Researcher: The target is a helix-turn-helix domain from Pseudomonadota: MNTIQASKLFESLSSPIRLAIFQQLTAAGSTGMIAGDLAKQLNLAPNNVSFHLKSLLHSGLVRVVQEGRHMRYFAELDLMMALTHFLTQNCCSQTGESCQ

The starting nanobody, numbered sequentially along its chain, is: QVQLQESGGGLVQPGGSLRLSCAASGSIDDLRTMGWYRQDPGKGRELVALIYKLGIEIYAGSVKGRFTISRDNAKNTVYLEMSSLKPEDTAVYYCNARILSEDYIEEEFWGQGTQVTVSS

Predicted structure:
Amino acid sequence: MNTIQASKLFESLSSPIRLAIFQQLTAAGSTGMIAGDLAKQLNLAPNNVSFHLKSLLHSGLVRVVQEGRHMRYFAELDLMMALTHFLTQNCCSQTGESCQ
Amino acid sequence: QVQLQESGGGLVQPGGSLRLSCAASGSIDDLRTMGWYRQDPGKGRELVALIYKLGIEIYAGSVKGRFTISRDNAKNTVYLEMSSLKPEDTAVYYCNARILSEDYIEEEFWGQGTQVTVSS
């Protein structure tokens, strides 16, 4: 992962609403959540949640599966872990300080 | 409708190298991922490597440092360079693509598979 790639992922997470949605989906893990439950959990209008889910889908941080008449959303955990590794891979490597 | 055409499978000795190719036909303007899964007889398909639209690469732990995925965006083709091959890498390798439709439905497409055999 390079700086341009990481920057684009952070741009998708730069909204407080999108960050809150993403954290709900990471907490839900392999169960995922439907948009209606996200809207209820976050006290947001359903159209507002759908708008932000589209941005997260385009970045690749969120996946979607059709489940009957509902769409179920999941965090893309491998991509999230790659992003966090990018941020921390050289932590304090040039100063010799312990980064705890 | 997307069709995936795999090539490059075959028989190779342990420690050898092999290159798989997968060309996508049809519209992939909204490509999310392309990559490779493999399947042992009697088991499910497991991830080998994925490449995201942004070029981010994800590898299974068992192949990190030995396999390299790459994409030619102009040809809608992904490659899997496999090196330091081991007998446990023997499997059918499937190309996979995921595309986000205009209706925000994720569609998944599979190739027919190519056999990789690592044997003396």

Modeller: All structures and binding outcomes here come from computation, not measurement.

Researcher: The first candidate makes Y52K and I58K in CDR2. Tyr52 hydrogen-bonds to target Glu76 and packs against it and Leu79, while Ile58 rests on target Asp78. What happens?

Modeller: The pair is predicted to weaken binding greatly, and no reliable pose emerges. Lysines might seem suited to these acidic neighbours, but the lost packing probably matters more.

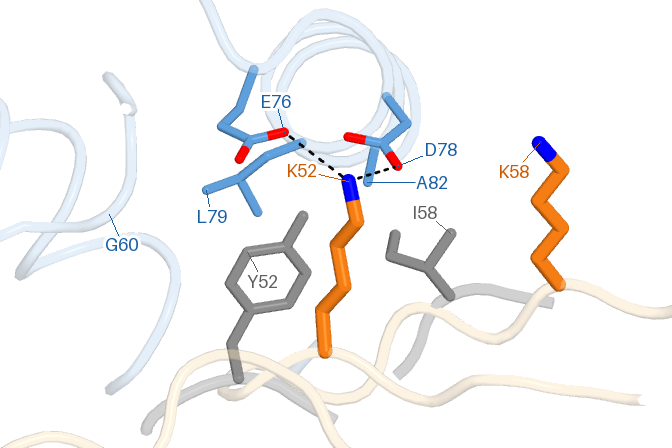
Y52K and I58K near target Glu76, Asp78 and Leu79, with old side chains gray, new ones orange and target residues blue. Only one of the repeated predictions is pictured each time, with dashes for its possible hydrogen bonds; the discussion ignores those that don't recur across predictions.

Researcher: What about L100A with E106K? In CDR3, Leu100 contacts target Leu57, and Glu106 lies against target Val64.

Modeller: They are predicted to diminish binding sharply, leaving the pose uncertain. Alanine may be too short to reach Leu57, and lysine may be repelled by target Arg63.

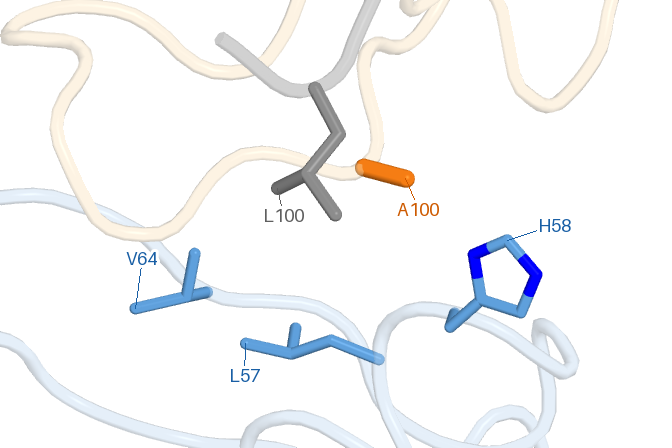
L100A with target Leu57, His58 and Val64.

Researcher: And L100Y alone, putting a ring where leucine meets target Leu57?

Modeller: That is predicted to weaken binding. Tyr100 hydrogen-bonds to the backbone of target Val62, while binder Arg32 gives up its own bond there for a salt bridge with target Glu76. Binder Ile58 and Tyr104 also lose packing, suggesting that the ring disturbs the wider fit.

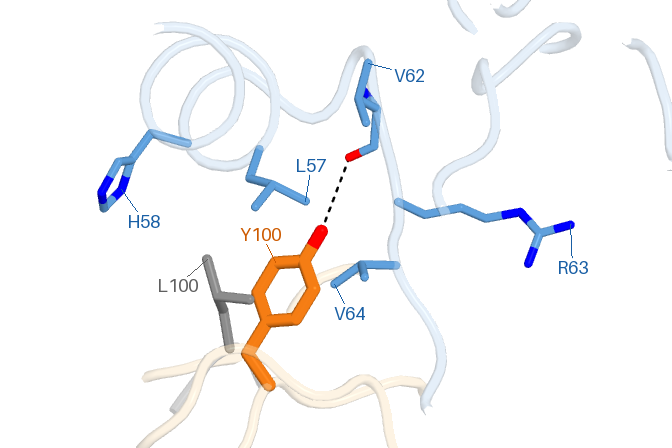
L100Y with target Leu57, Val62 and Arg63.

Researcher: Next is Y104D. This CDR3 tyrosine packs against target Lys54, Leu57 and His58, and hydrogen-bonds to the histidine.

Modeller: Predicted binding is essentially unchanged. Asp104 keeps the Leu57 contact and His58 bond, and a salt bridge to Lys54 may offset the missing ring. The starting design remains the incumbent.

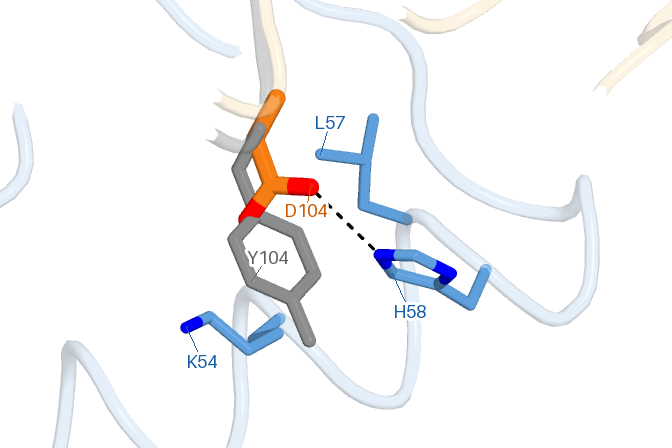
Y104D with target Lys54, Leu57 and His58.

Researcher: How do G55Y and L100K fare? Gly55 in CDR2 only grazes target Gln5, and Leu100 sits on target Leu57.

Modeller: Together they are predicted to weaken binding severely, with no dependable pose. Crowding in CDR2 or a charge beside Leu57 could be responsible.

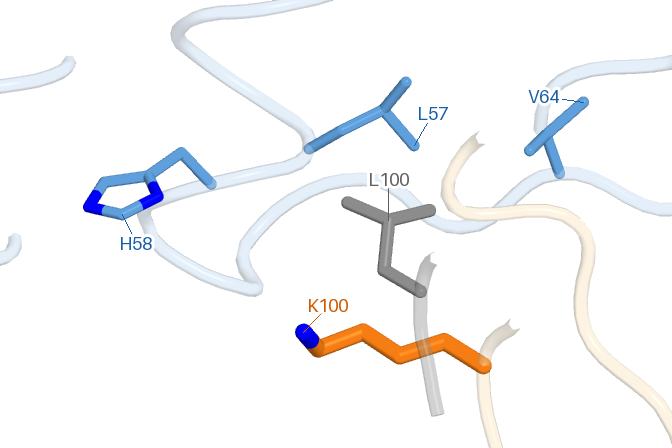
L100K with target Leu57, His58 and Val64.

Researcher: Take E106V alone, at the glutamate touching target Val64.

Modeller: It is predicted to diminish binding greatly, again without a trustworthy pose. Valine is hydrophobic like its neighbour, but may be too short or too branched here.

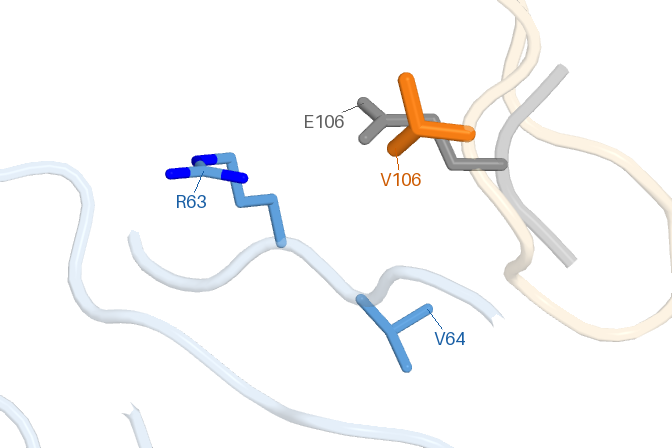
E106V with target Arg63 and Val64.

Researcher: What of D30E in CDR1? Asp30 has no consistent target contact.

Modeller: This mutation is predicted to strengthen binding, and becomes the incumbent. Glu30 hydrogen-bonds to target His58, plausibly helped by its extra methylene, although binder Leu100 slips off target Leu57.

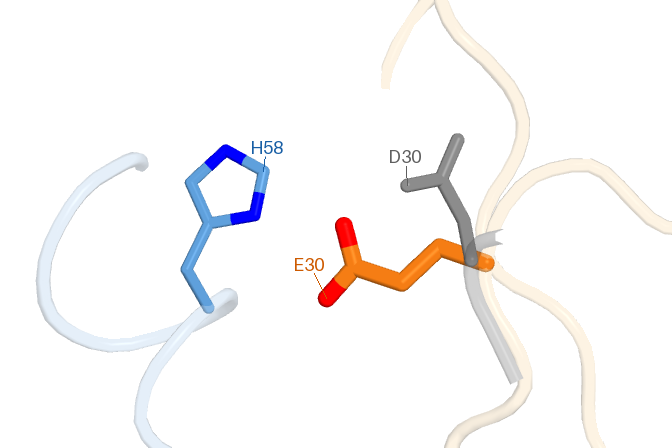
D30E with target His58.

Researcher: Then come I56V and S101T. Ile56 in CDR2 touches target Met1, Gln5, Leu9 and Leu79; Ser101 in CDR3 has no lasting contact.

Modeller: The combination is predicted to boost binding, so both carry forward. Val56 keeps all those contacts except Leu9, and Thr101 stays unengaged. The binder's Gly55 backbone now bonds to Gln5, and its Leu100 and Tyr104 pack against target Leu57. The nanobody may seat better, though neither mutation can be credited alone.

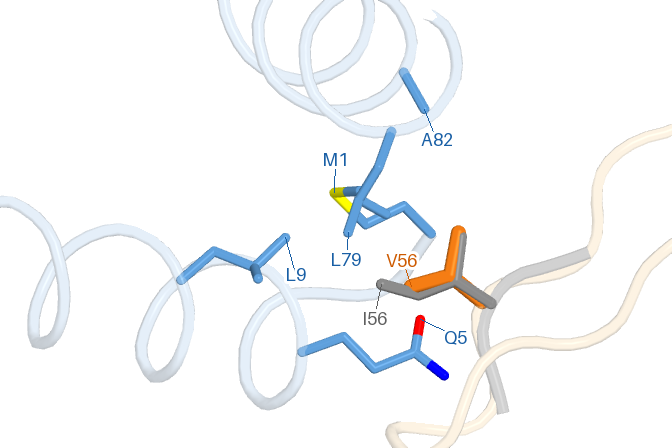
I56V with target Met1, Gln5, Leu9 and Leu79.

Researcher: Consider R32H with E107Y. Arg32 in CDR1 bonds to the backbones of target Leu57 and Val62, while Glu107 in CDR3 makes no stable contact.

Modeller: These are predicted to diminish binding. His32 bonds to the backbones of target Leu57 and His58, Tyr107 finds no partner, and binder Glu30 loses its His58 bond, which may explain the decline.

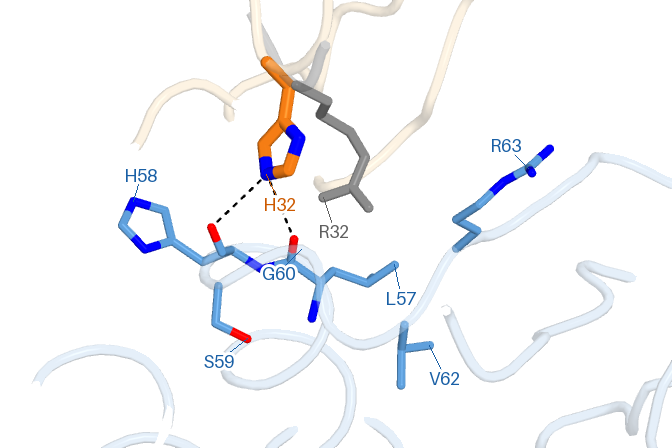
R32H with target Leu57, His58 and Val62.

Researcher: And R32H by itself, replacing the same backbone-binding arginine?

Modeller: It too is predicted to weaken binding, so Tyr107 isn't needed for a decline. His32 makes the same bonds and Glu30 again lets go. A new salt bridge between binder Glu106 and target Arg63 apparently fails to compensate.

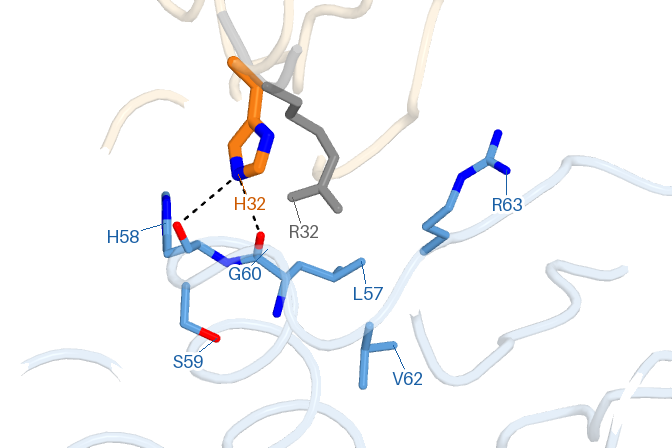
R32H with target Leu57, His58, Val62 and Arg63.

Researcher: Now R32H comes with E106M. Arg32 holds those same backbone sites, and Glu106 packs on target Val64 and bonds to its backbone.

Modeller: This pairing is predicted to strengthen binding, giving a new incumbent. His32 moves against target Gly60 and Arg63 and hydrogen-bonds to Glu76. Met106 lies along target Arg63 and Val64, and binder Lys53 gains a bond to the target's His58 backbone. Since R32H alone is unfavourable, methionine makes the difference in this background, perhaps because its long, flexible chain fits where valine's does not.

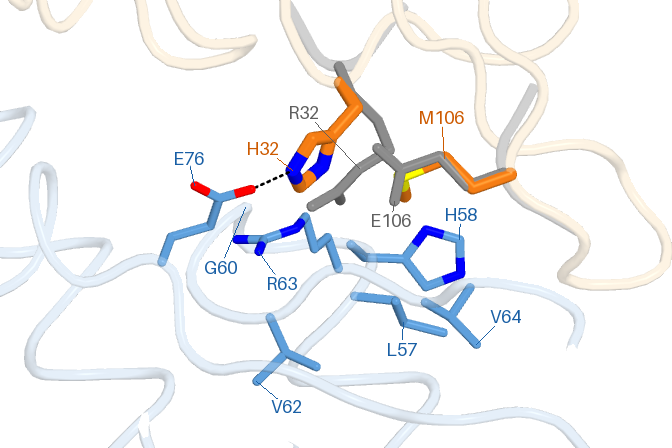
R32H and E106M with target Gly60, Arg63, Val64 and Glu76.

Researcher: What about I58H and Y104E? Binder Ile58 rests on target Asp78, and Tyr104 covers target Lys54, Leu57 and His58.

Modeller: They are predicted to diminish binding. The new histidine bonds to Asp78 and Glu104 forms a salt bridge with Lys54, but position 104 loses target His58. Binder His32 and Tyr52 both lose their hydrogen bonds to target Glu76, which may outweigh the gains.

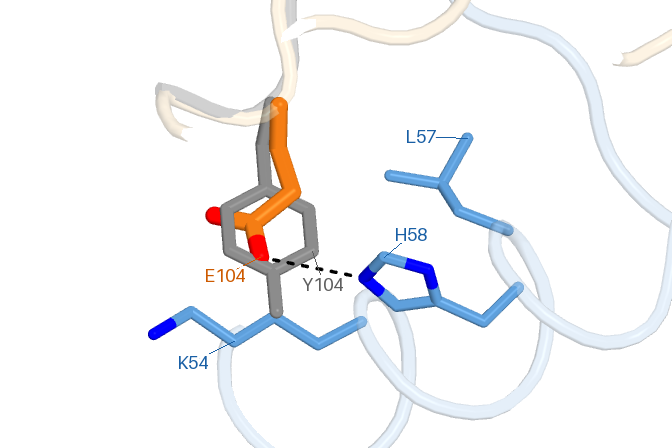
Y104E with target Lys54, Leu57 and His58.

Researcher: Next, G55P. The glycine's backbone now bonds to target Gln5.

Modeller: Proline is predicted to weaken binding. It keeps that bond, but neighbouring binder Leu54 trades its backbone bond to Gln5 for packing. The loop probably relies on glycine's flexibility.

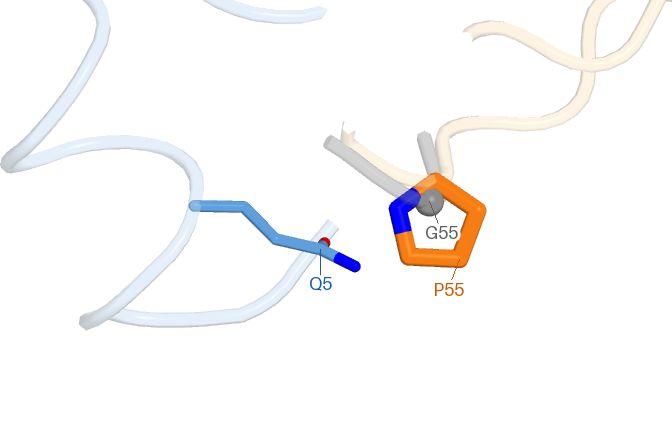
G55P with target Gln5.

Researcher: And L54T? Binder Leu54 makes that backbone bond and packs against target Lys8 and Leu9.

Modeller: The change is predicted to diminish binding. Thr54 retains the bond but reaches neither Lys8 nor Leu9, so leucine's hydrophobic bulk appears useful.

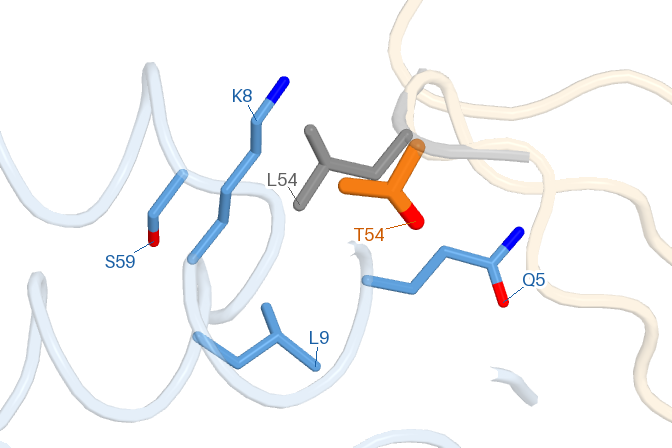
L54T with target Gln5, Lys8 and Leu9.

Researcher: What does G55I do at the glycine bonded to target Gln5?

Modeller: It is predicted to weaken binding substantially. Ile55 keeps the bond and adds packing, but binder Leu54 loses its Gln5 bond, as with proline. Binder His32 also loses its Arg63 packing and Glu76 bond on the target, so local strain may shift the whole interface.

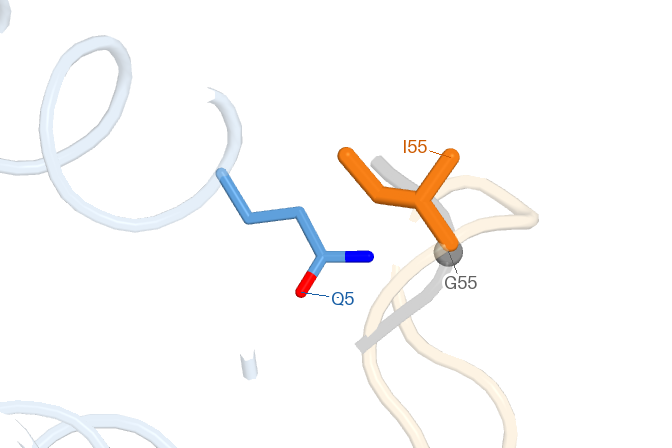
G55I with target Gln5.

Researcher: Take E30D with H32M. Glu30 bonds to target His58; His32 touches target Gly60 and Arg63 and bonds to Glu76.

Modeller: The two are predicted to diminish binding. Asp30 still reaches His58, but Met32 abandons histidine's contacts to pack against His58. Binder Arg98 forms a salt bridge with Glu76, seemingly an inadequate replacement.

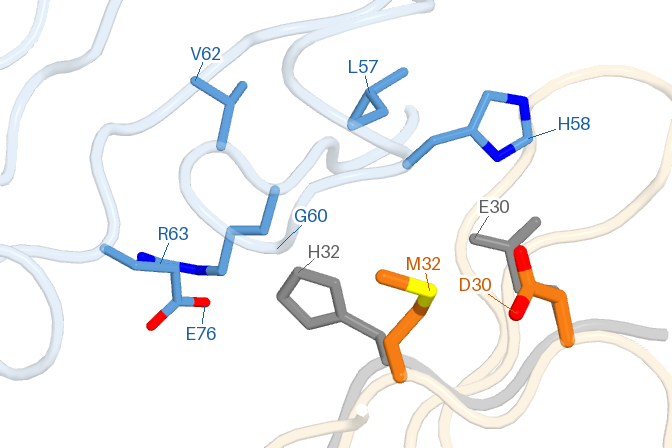
H32M and E30D with target His58, Gly60, Arg63 and Glu76.

Researcher: How about H32S and Y104K? His32 has those same partners, and Tyr104 spans target Lys54, Leu57 and His58.

Modeller: This candidate is predicted to weaken binding drastically. Ser32 makes no regular contact, and binder Lys53 loses its backbone bond to His58. Lys104 still bonds to His58 but leaves Leu57 and sits against Lys54, where like charges probably repel.

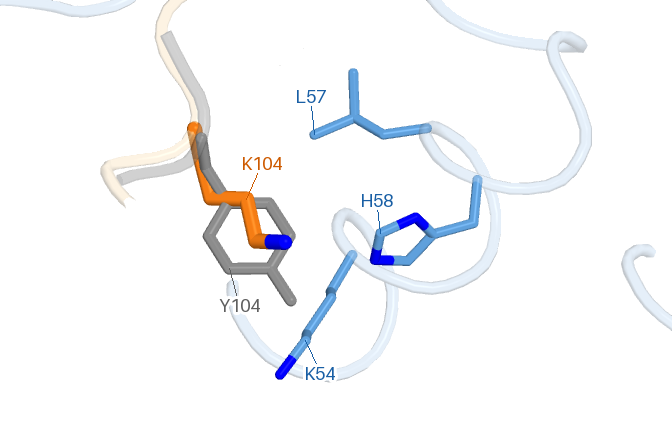
Y104K with target Lys54, Leu57 and His58.

Researcher: Then L100F with I105R? Leu100 contacts target Leu57, while Ile105 only brushes target Gln66 and Met71.

Modeller: They are predicted to diminish binding steeply. Phe100 keeps Leu57 and Arg105 bonds to Gln66, yet binder Glu30, His32 and Lys53 all lose hydrogen bonds. The added bulk may displace the other loops.

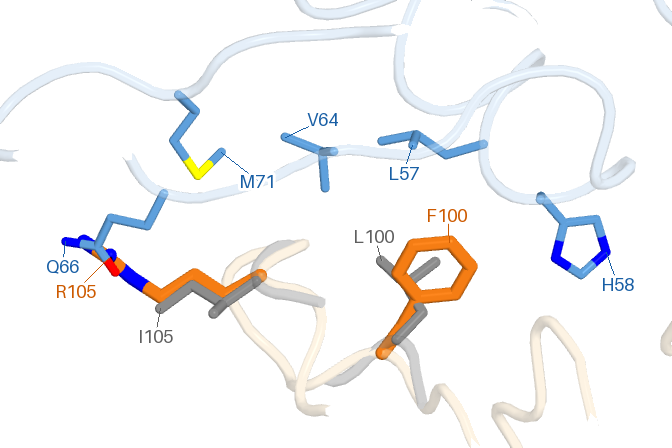
L100F and I105R with target Leu57, Gln66 and Met71.

Researcher: What about V56I with L100V? Val56 touches target Met1, Gln5 and Leu79, and Leu100 meets target Leu57.

Modeller: These are predicted to weaken binding. Ile56 regains target Leu9 and Val100 keeps Leu57, but binder Glu30 and Tyr104 both lose their bonds to target His58. Small changes of shape may be enough to misalign them.

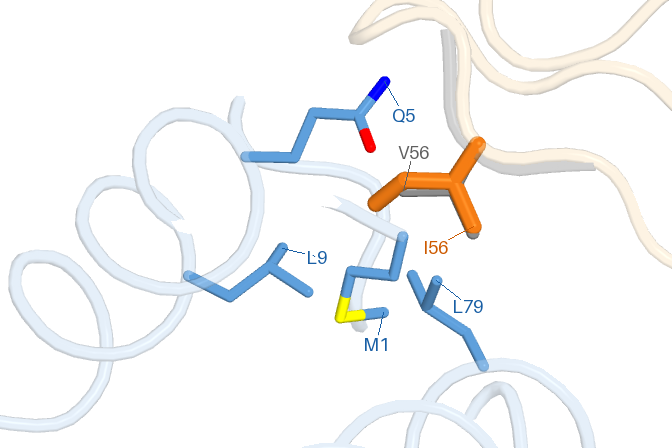
V56I with target Met1, Gln5, Leu9 and Leu79.

Researcher: Which design is best overall?

Modeller: The incumbent carrying D30E, R32H, I56V, S101T and E106M. It is predicted to bind far more strongly than the start, with a confidently modelled interface: QVQLQESGGGLVQPGGSLRLSCAASGSIDELHTMGWYRQDPGKGRELVALIYKLGVEIYAGSVKGRFTISRDNAKNTVYLEMSSLKPEDTAVYYCNARILTEDYIMEEFWGQGTQVTVSS

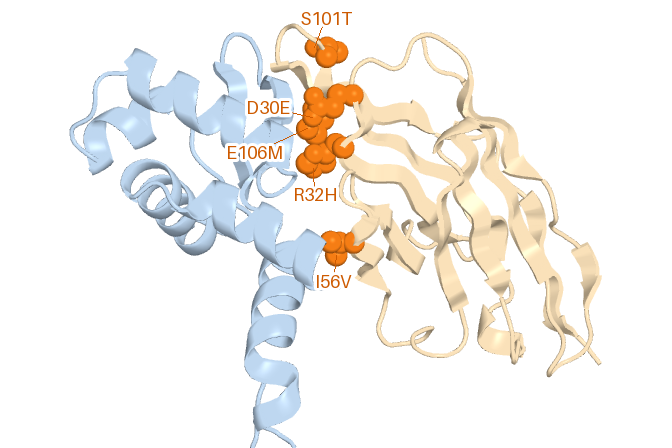
The final complex, with the target pale blue, the binder pale orange and side chains that differ from the start as orange spheres.

Researcher: What does this target want from a binder?

Modeller: The predictions favor a compact CDR2: Leu54 against target Lys8 and Leu9, Val56 against Met1 and Leu79, and flexible Gly55 between them, allowing two backbone bonds to Gln5. Binder Tyr52 and Ile58 cover the target's Glu76, Asp78 and Leu79.

They also favor hydrogen bonds to target His58 from binder Glu30, Lys53 and Tyr104, though aspartate serves about equally at 104 in the starting design. Binder Leu100 suits target Leu57, and long, uncharged Met106 suits Arg63 and Val64. His32, bonded to target Glu76, is favored only alongside Met106.

The predictions argue against proline or bulk at binder position 55, threonine at 54, valine at 106 and rings at 100. Every candidate that introduces lysine fares poorly, although none tests it alone. A new contact is seldom worth displacing the existing hydrogen bonds to target Gln5, His58 and Glu76.